A helical minibinder against a PepSY-like protein from Alistipes

The surface that the binder covered had a hydrophobic helix near the target's N terminus, a stretch of strands rich in aspartate and glutamate, and a C-terminal segment mixing greasy and acidic side chains. It belonged to a putative beta-lactamase-inhibitor-like PepSY-like domain-containing protein from Alistipes.

The target sequence was: MKQTMIRLLALALFAGATACSDDDAITPPDAVRHTFTGMFPRAVDVEWERRASYLVAEFDDAGSDTEAWFDNAGKWYMTETESHYTALPEAVRTAFETGDYASWRIDDVERILHHVRGTLHALDVERGAQEYELYYTDDGTLWQAVPDIDGLRDELLP

The starting binder, 64 residues long, was: PYFTRADFERDLERFIDFMESLGVSEEELAAKAADFAKTYPKNRARKARRKYRRAKRRGEPPPQ

Predicted starting complex, target first:
Amino acid sequence: MKQTMIRLLALALFAGATACSDDDAITPPDAVRHTFTGMFPRAVDVEWERRASYLVAEFDDAGSDTEAWFDNAGKWYMTETESHYTALPEAVRTAFETGDYASWRIDDVERILHHVRGTLHALDVERGAQEYELYYTDDGTLWQAVPDIDGLRDELLP
Amino acid sequence: PYFTRADFERDLERFIDFMESLGVSEEELAAKAADFAKTYPKNRARKARRKYRRAKRRGEPPPQ
Repeated sequence: MKQTMIRLLALALFAGATACSDDDAITPPDAVRHTFTGMFPRAVDVEWERRASYLVAEFDDAGSDTEAWFDNAGKWYMTETESHYTALPEAVRTAFETGDYASWRIDDVERILHHVRGTLHALDVERGAQEYELYYTDDGTLWQAVPDIDGLRDELLP
Repeated sequence: PYFTRADFERDLERFIDFMESLGVSEEELAAKAADFAKTYPKNRARKARRKYRRAKRRGEPPPQ
């Protein structure tokens, strides 16, 4: 009964959000733009998006698909960069190949630089209809494994 | 469109199940499910754009 109400309200909000589609480009505050250009002087094809309380730049950085997360004051929180399996540290590859997800197909690999957690490696893996994102530290420790749904990722990062 | 209503309902169930496995209160679950629902279309569009950009860079056919 209570979960039925939660689902009905969520469905109504989803319908409202779909009807009110908002794809307007944003212009970041000067403080954010200043920090961004200092950190990523070679960035091209830059697009800005608001995600919750964060401002996120999506861009090409030296040939790599990249996202960088800031607050309104221009503080940097996280950079997420397209990567590939063979670029992973050996410890991470070994942990994946000997772990519970070793037989799963890898859809994507990303390198994350986080302002508190340091470097994380994200592997998007799937088996049939199941999709997970695996977060490893450089030493091959599996920090988190979560269903590959953006709303759940937002509970962990930035 | 980057998603169907069926896609949303399936992902919402997975979101609710995960949050319940963490032991969140019913009040917190309602708030988080509301936020999930409000941002879902934008999140799916972003995921689709990312897949498109990466396929293009790799010389692959765009996903569709």

Every structure, and every gain, loss or lack of change described here, was a computational estimate rather than a measurement.

The binder's first helix and the early part of its second lay against the hydrophobic regions, and the second then ran on across the acidic strands. Each variant was compared with the parent sequence, meaning the best design up to that point. All substitutions were in the binder, and the residues they touched were the target's.

Scoring p.Ala30Phe with p.Lys42Glu, both in the second helix, suggested poorer binding. Phe30 kept the alanine's contact with Ile6 and reached Leu9 as well. Lys42 had formed a salt bridge with Glu49 and a hydrogen bond to the Arg50 backbone, whereas Glu42 only grazed Arg50. The charge reversal may have cost more than the ring offered, and the parent stayed.

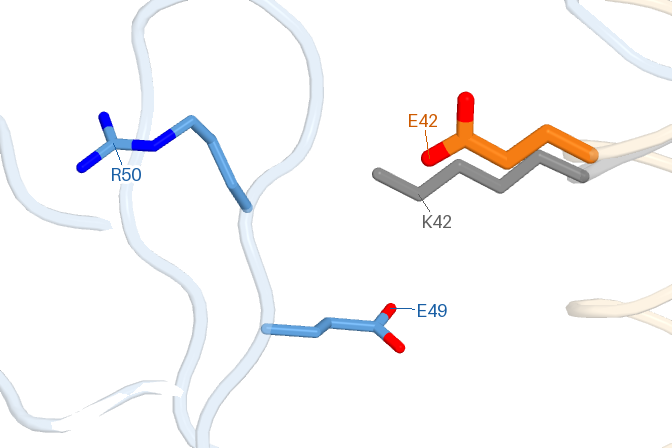
Here p.Lys42Glu is shown beside target Glu49 and Arg50, with the old side chain gray, the new one orange and target residues blue. Only one of the repeated predictions is pictured each time, with dashes for its possible hydrogen bonds; only those that persist from model to model count as bonds in the text.

Together, p.Glu13Trp, p.Lys42Asp and p.Arg54His were expected to lower affinity sharply. In the first helix, Trp13 still lay against Arg7 but lacked the glutamate's salt bridge. Asp42 gave up Glu49 and sat near the like-charged Asp23. Arg54, far along the second helix, had paired with Asp65, Asp108 and Glu110, while the shorter, largely neutral histidine hydrogen-bonded to Glu82. Lost charge pairing was a likely cause, and the variant was dropped.

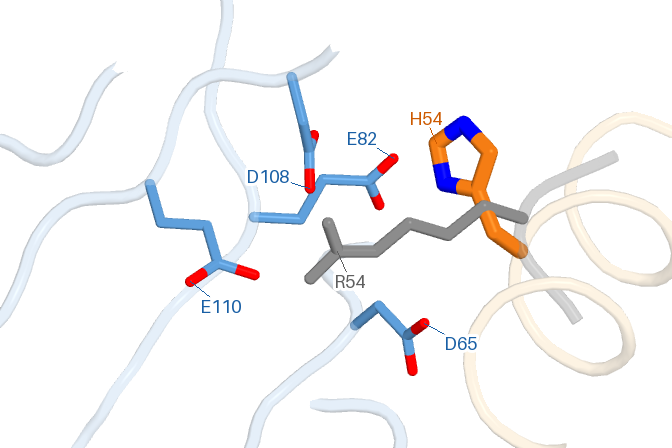
The p.Arg54His site is drawn with target Asp65, Glu82, Asp108 and Glu110.

After p.Glu26Arg, p.Lys32Gln and p.Lys38Arg, the binder was predicted to hold on far more loosely than the parent, which remained. In the second helix, Glu26 had paired with Lys2, Lys32 with Glu155, and Lys38 had rested on Leu13. The variant could not be placed reliably, so broken charge pairs were only a possible explanation.

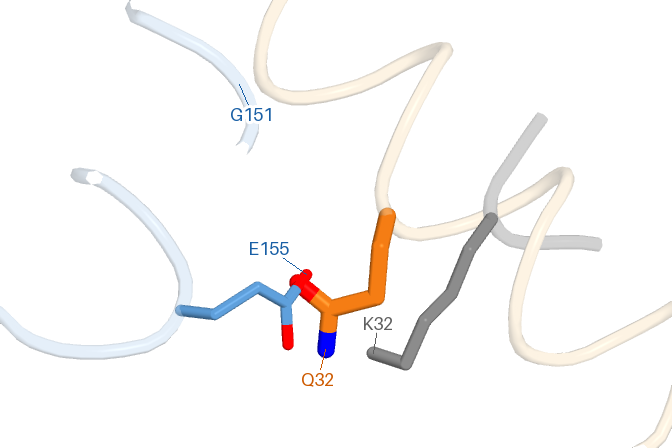
With the variant overlaid on the parent's pose, p.Lys32Gln appears near target Gly151 and Glu155.

Scoring p.Ile16Val, p.Lys38Leu and p.Arg58Tyr pointed to weaker binding, and they were set aside. The smaller Val16 lost the first helix's contact with Arg7 at that position, while Leu38 still met Leu13. At the far end of the second helix, Arg58 had bridged to Glu82 and Asp108, but tyrosine merely brushed Glu82. An uncharged ring was presumably a poor partner for those carboxylates.

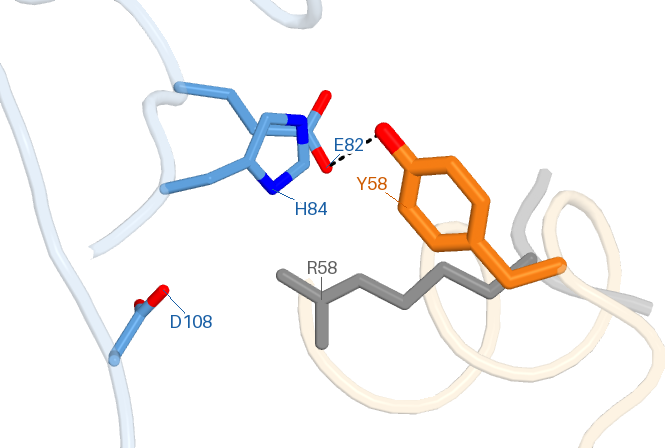
Target Glu82, His84 and Asp108 accompany p.Arg58Tyr.

The second-helix pair p.Ala34Ser and p.Lys47Arg was expected to raise affinity. Position 34 stayed marginal, with serine skimming Leu9 as well as Leu13. Lys47 had hardly reached Glu131 and Asp148, but arginine formed salt bridges with both. Its longer reach and broad guanidinium group offered a plausible explanation, although it was not tested alone. Both substitutions entered the parent sequence.

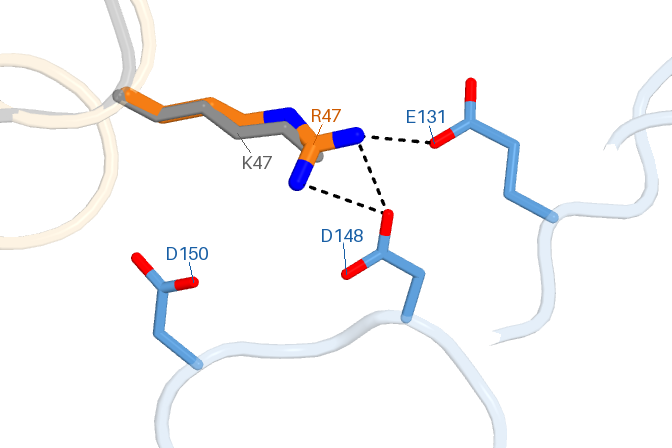
This view shows p.Lys47Arg with target Glu131, Asp148 and Asp150.

After p.Glu13Lys, p.Lys38Tyr and p.Arg46His, the modelled grip was looser. Lys13 put a positive charge against Arg7 where a salt bridge had been, and Tyr38 left Leu13 for a faint touch on Ala17. Midway along the second helix, Arg46 had paired with Glu49 despite the nearby positive Arg51. Histidine instead hydrogen-bonded to Arg51, Glu58 and Glu67. Those bonds apparently did not make up for the losses, and the parent stood.

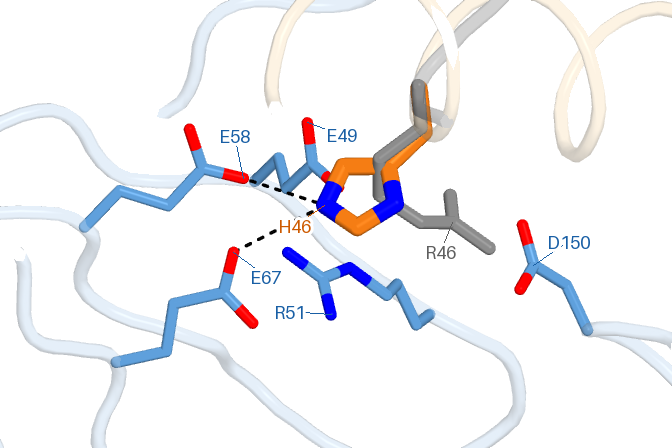
The p.Arg46His site is shown among target Glu49, Arg51, Glu58 and Glu67.

Scoring p.Glu13Asp, p.Arg46Glu and p.Arg54Asn suggested much poorer binding, so none was kept. Asp13 preserved the bridge to Arg7. Glu46 paired with Arg51 but faced the like charges of Glu49 and Glu58, and Asn54 traded the arginine's salt bridges for a hydrogen bond to Asp107. The acidic strands seemed to need positive charge opposite them.

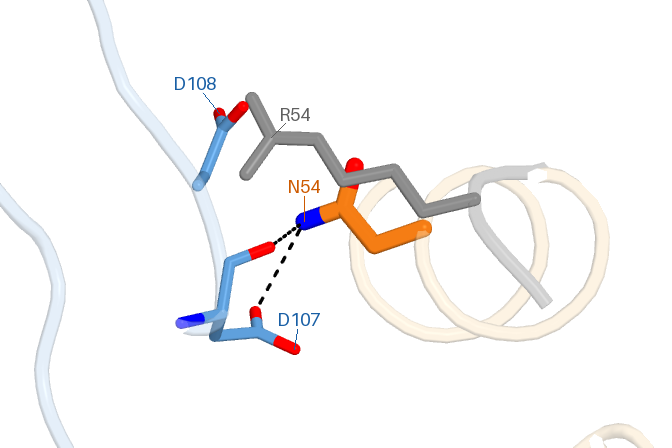
With the old binder overlaid on the new pose, p.Arg54Asn appears beside target Asp107 and Asp108.

The combination of p.Ile16Phe, p.Pro41Ile and p.Arg50Glu was expected to reduce affinity greatly, and was rejected. The binder shifted on the target. Phe16 met Lys2, Met5 and Ile6 instead of Arg7, and in the second helix Ile41 met Leu13 instead of Ala17 and Thr18. Arg50 had only skirted Asp65 and Glu110, but glutamate there lay near Glu58 and Glu67, probably adding repulsion.

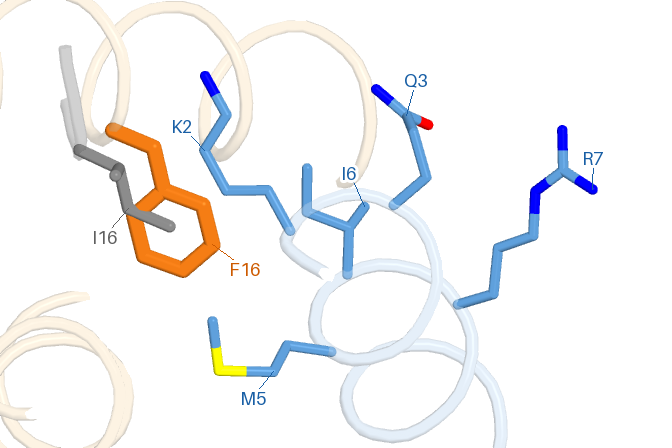
Here p.Ile16Phe is drawn with target Lys2, Met5, Ile6 and Arg7.

After p.Arg5Leu, p.Arg14His and p.Ser34Ala, the binder was predicted to hold on more tightly, and this became the parent sequence. In the first helix, Leu5 kept Phe14 but released Leu11. His14 lay on Pro147 and Ile149 as the arginine had, without its hydrogen bond to the Glu131 backbone. The restored Ala34 remained peripheral. Elsewhere, binder Phe18 gained Leu156 and binder Arg46 paired with Asp150. Less charge beside greasy surfaces may have helped, though the substituted residues' own contacts explained little.

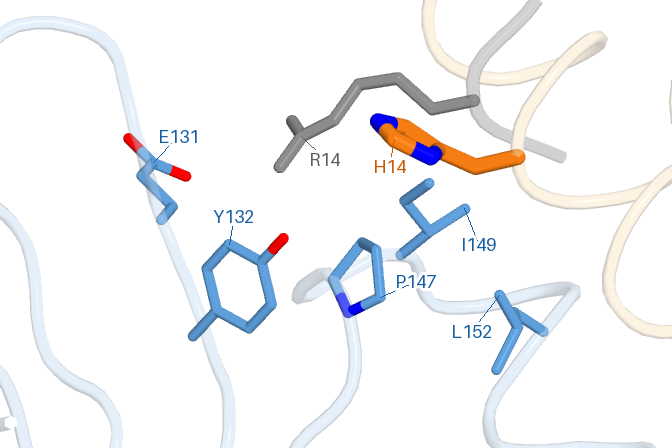
Target Glu131, Pro147 and Ile149 are shown around p.Arg14His.

Scoring p.Pro1Gln, p.His14Arg and p.Lys38Arg indicated poorer binding, leaving the parent in place. Position 1, in the opening loop, had no stable contact either way, and Arg38 met Leu13 as lysine had. Arg14 touched Ile149 but not Pro147, and the recently gained contacts of binder Phe18 and Arg46 disappeared. That was consistent with a preference for histidine, without isolating it.

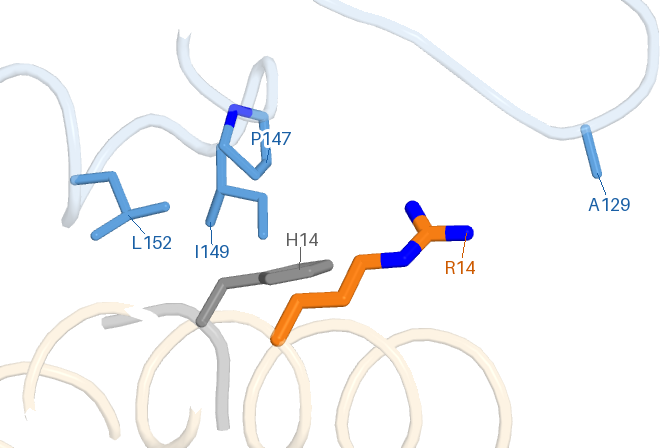
The p.His14Arg site appears with target Pro147, Ile149 and Leu152.

Together, p.Asp11Thr, p.Phe15Tyr and p.Arg53Tyr were expected to weaken affinity severely, and were discarded. In the first helix, Thr11 lost the aspartate's contact with Ile149. Phe15 had nestled against Gly151, Leu152 and Glu155, but tyrosine met Ile149 instead, perhaps because its hydroxyl did not fit. In the second helix, Tyr53 lost the arginine's bridge to Asp65 and found no lasting replacement.

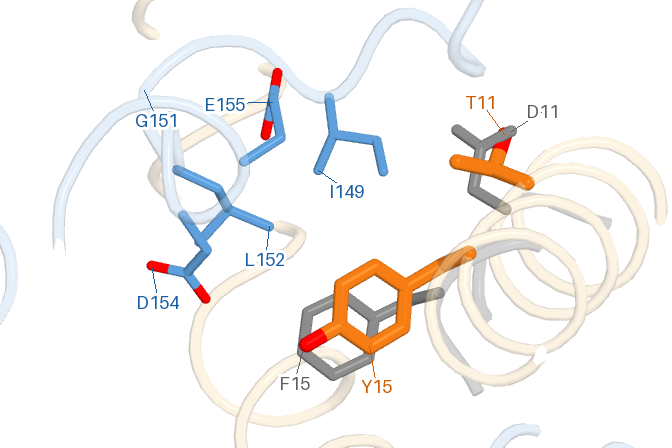
Both p.Phe15Tyr and p.Asp11Thr are drawn with target Ile149, Gly151, Leu152 and Glu155.

After p.Leu29Phe, p.Arg46Gln and p.Arg47Leu, the predicted hold was far looser, and the parent was retained. Leu29, early in the second helix, had rested on Ile6. Arg46 had paired with Glu49 and Asp150, and Arg47 with Glu131 and Asp148. No dependable pose emerged, but neutralizing both arginines beside so many acids was a reasonable suspect.

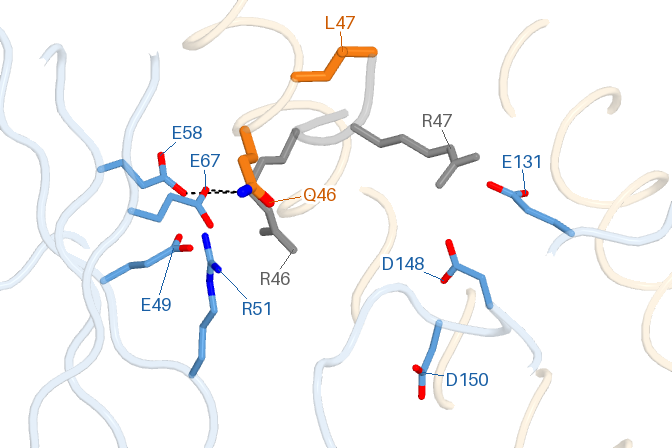
Here p.Arg46Gln and p.Arg47Leu appear with target Glu49, Glu131, Asp148 and Asp150.

Scoring p.Phe15Tyr, p.Glu26Asp and p.Lys42Phe suggested a large loss of binding, and none was adopted. Tyr15 again moved to Ile149, keeping Leu152 but losing Gly151 and Glu155. The shorter Asp26 no longer reached Lys2, and Phe42 touched Ser21 where this parent's lysine had touched Asp23. The recurring displacement hinted that the site preferred an unadorned phenyl ring.

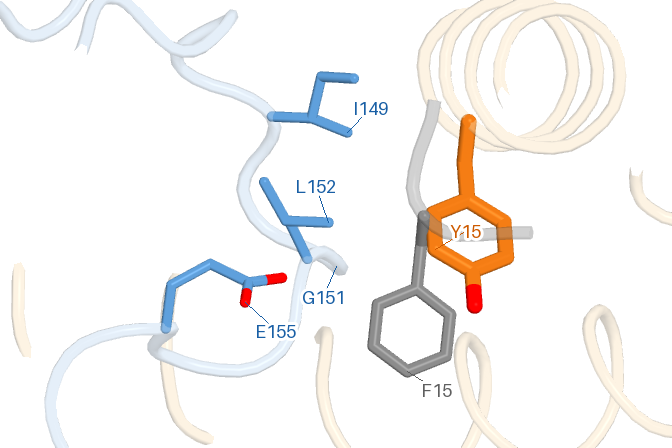
This view places p.Phe15Tyr beside target Ile149, Gly151, Leu152 and Glu155.

The set p.Pro1Gln, p.Ala37Met and p.Arg57His was expected to increase affinity, and all were carried forward. Gln1 still had no stable partner. In the second helix, Ala37 had touched Ala10, Leu13 and Phe14, while methionine reached Leu9, Leu13 and Thr18. His57 replaced a salt bridge to Glu82 with a hydrogen bond and close packing. A flexible, greasy methionine plausibly suited the hydrophobic helix, but its share could not be separated.

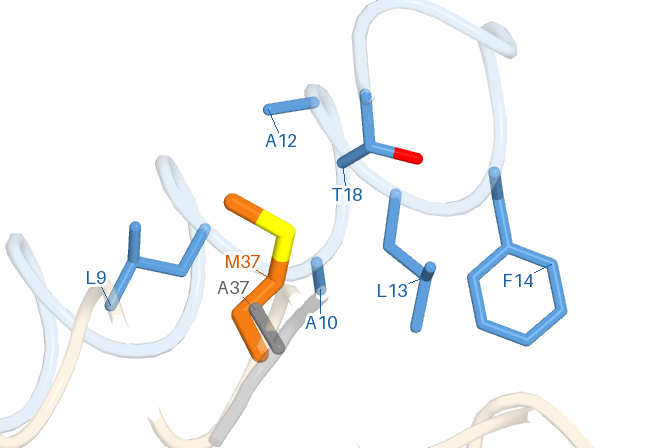
The p.Ala37Met site is shown with target Leu9, Ala10, Leu13, Phe14 and Thr18.

After p.Phe15Asn, p.Ile16Glu and p.Arg50Met, the binder was modelled to hold on much more loosely, so the parent stayed. In that parent, Phe15 occupied its site at Leu152, Ile16 lay against Lys2, Met5 and Ile6, and Arg50 paired with Asp150. The variant's placement was too uncertain to read, though making hydrophobic contacts polar while removing a positive charge could well have undermined it.

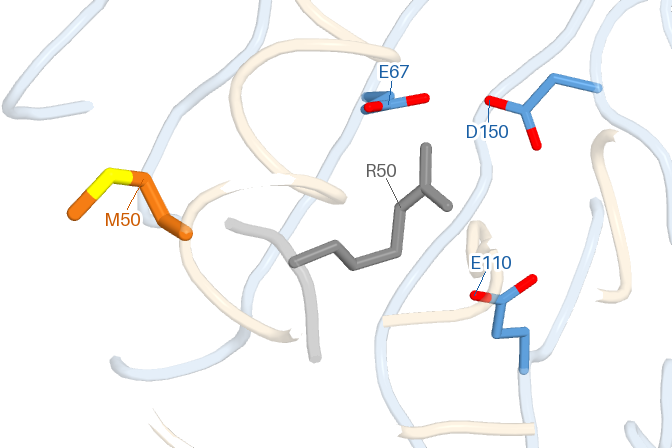
With the variant overlaid on the parent's pose, p.Arg50Met appears near target Glu67, Glu110 and Asp150.

Scoring p.Glu13Arg, p.Arg46Glu and p.Arg47His suggested far poorer binding, and they were not retained. Arg13 kept a hydrogen bond to Gln3 but lost the salt bridge that glutamate now made with Lys2. Glu46 again paired with Arg51 at the price of sitting near Glu49. His47 touched Asp150 without the arginine's bridges to Glu131 and Asp148. Mismatched charge again seemed the likely cause.

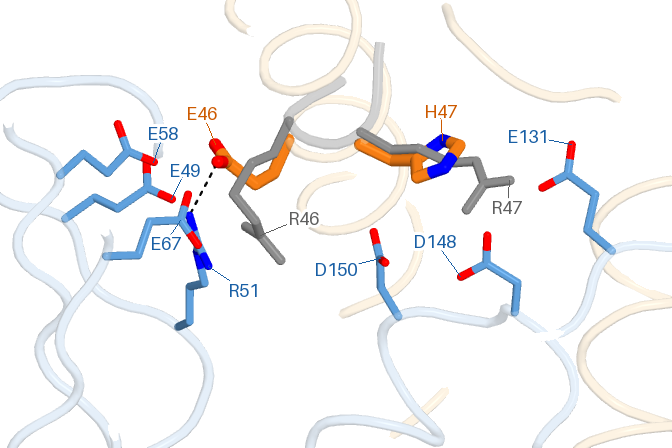
Both p.Arg46Glu and p.Arg47His are shown with target Glu49, Arg51, Glu131, Asp148 and Asp150.

The best design overall carried p.Pro1Gln, p.Arg5Leu, p.Arg14His, p.Ala37Met, p.Lys47Arg and p.Arg57His. It was predicted to bind far better than the start, with a confidently modelled interface.

Its sequence was: QYFTLADFERDLEHFIDFMESLGVSEEELAAKAADFMKTYPKNRARRARRKYRRAKHRGEPPPQ

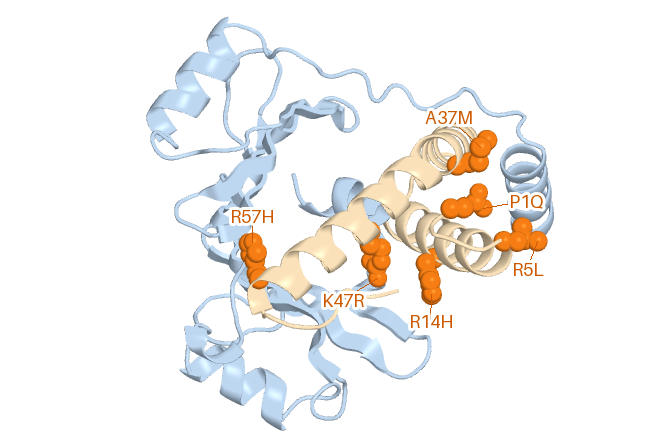
The whole final complex shows the target in pale blue and the binder in pale orange, with side chains that differ from the start as orange spheres.

Because substitutions came in groups, the preferences at single positions remained inferences. Against the target's N-terminal helix, the predictions favored hydrophobic binder residues such as Leu5, Phe8, Leu12, Ile16 and Met37, with an acidic Glu13 near the target's Lys2. Around the target's Ile149 and Leu152, they favored binder His14, Phe15 and Phe18. Across the acidic surface, they favored long, positive side chains: binder Arg46, Arg47 and Arg54 above all, supported by Lys32, Lys42, Arg50, Arg53 and Arg58, with histidine accommodated at 57. They argued against acids at binder positions 42, 46 and 50, against neutralizing the central arginines, and against a hydroxyl or a small polar side chain at position 15.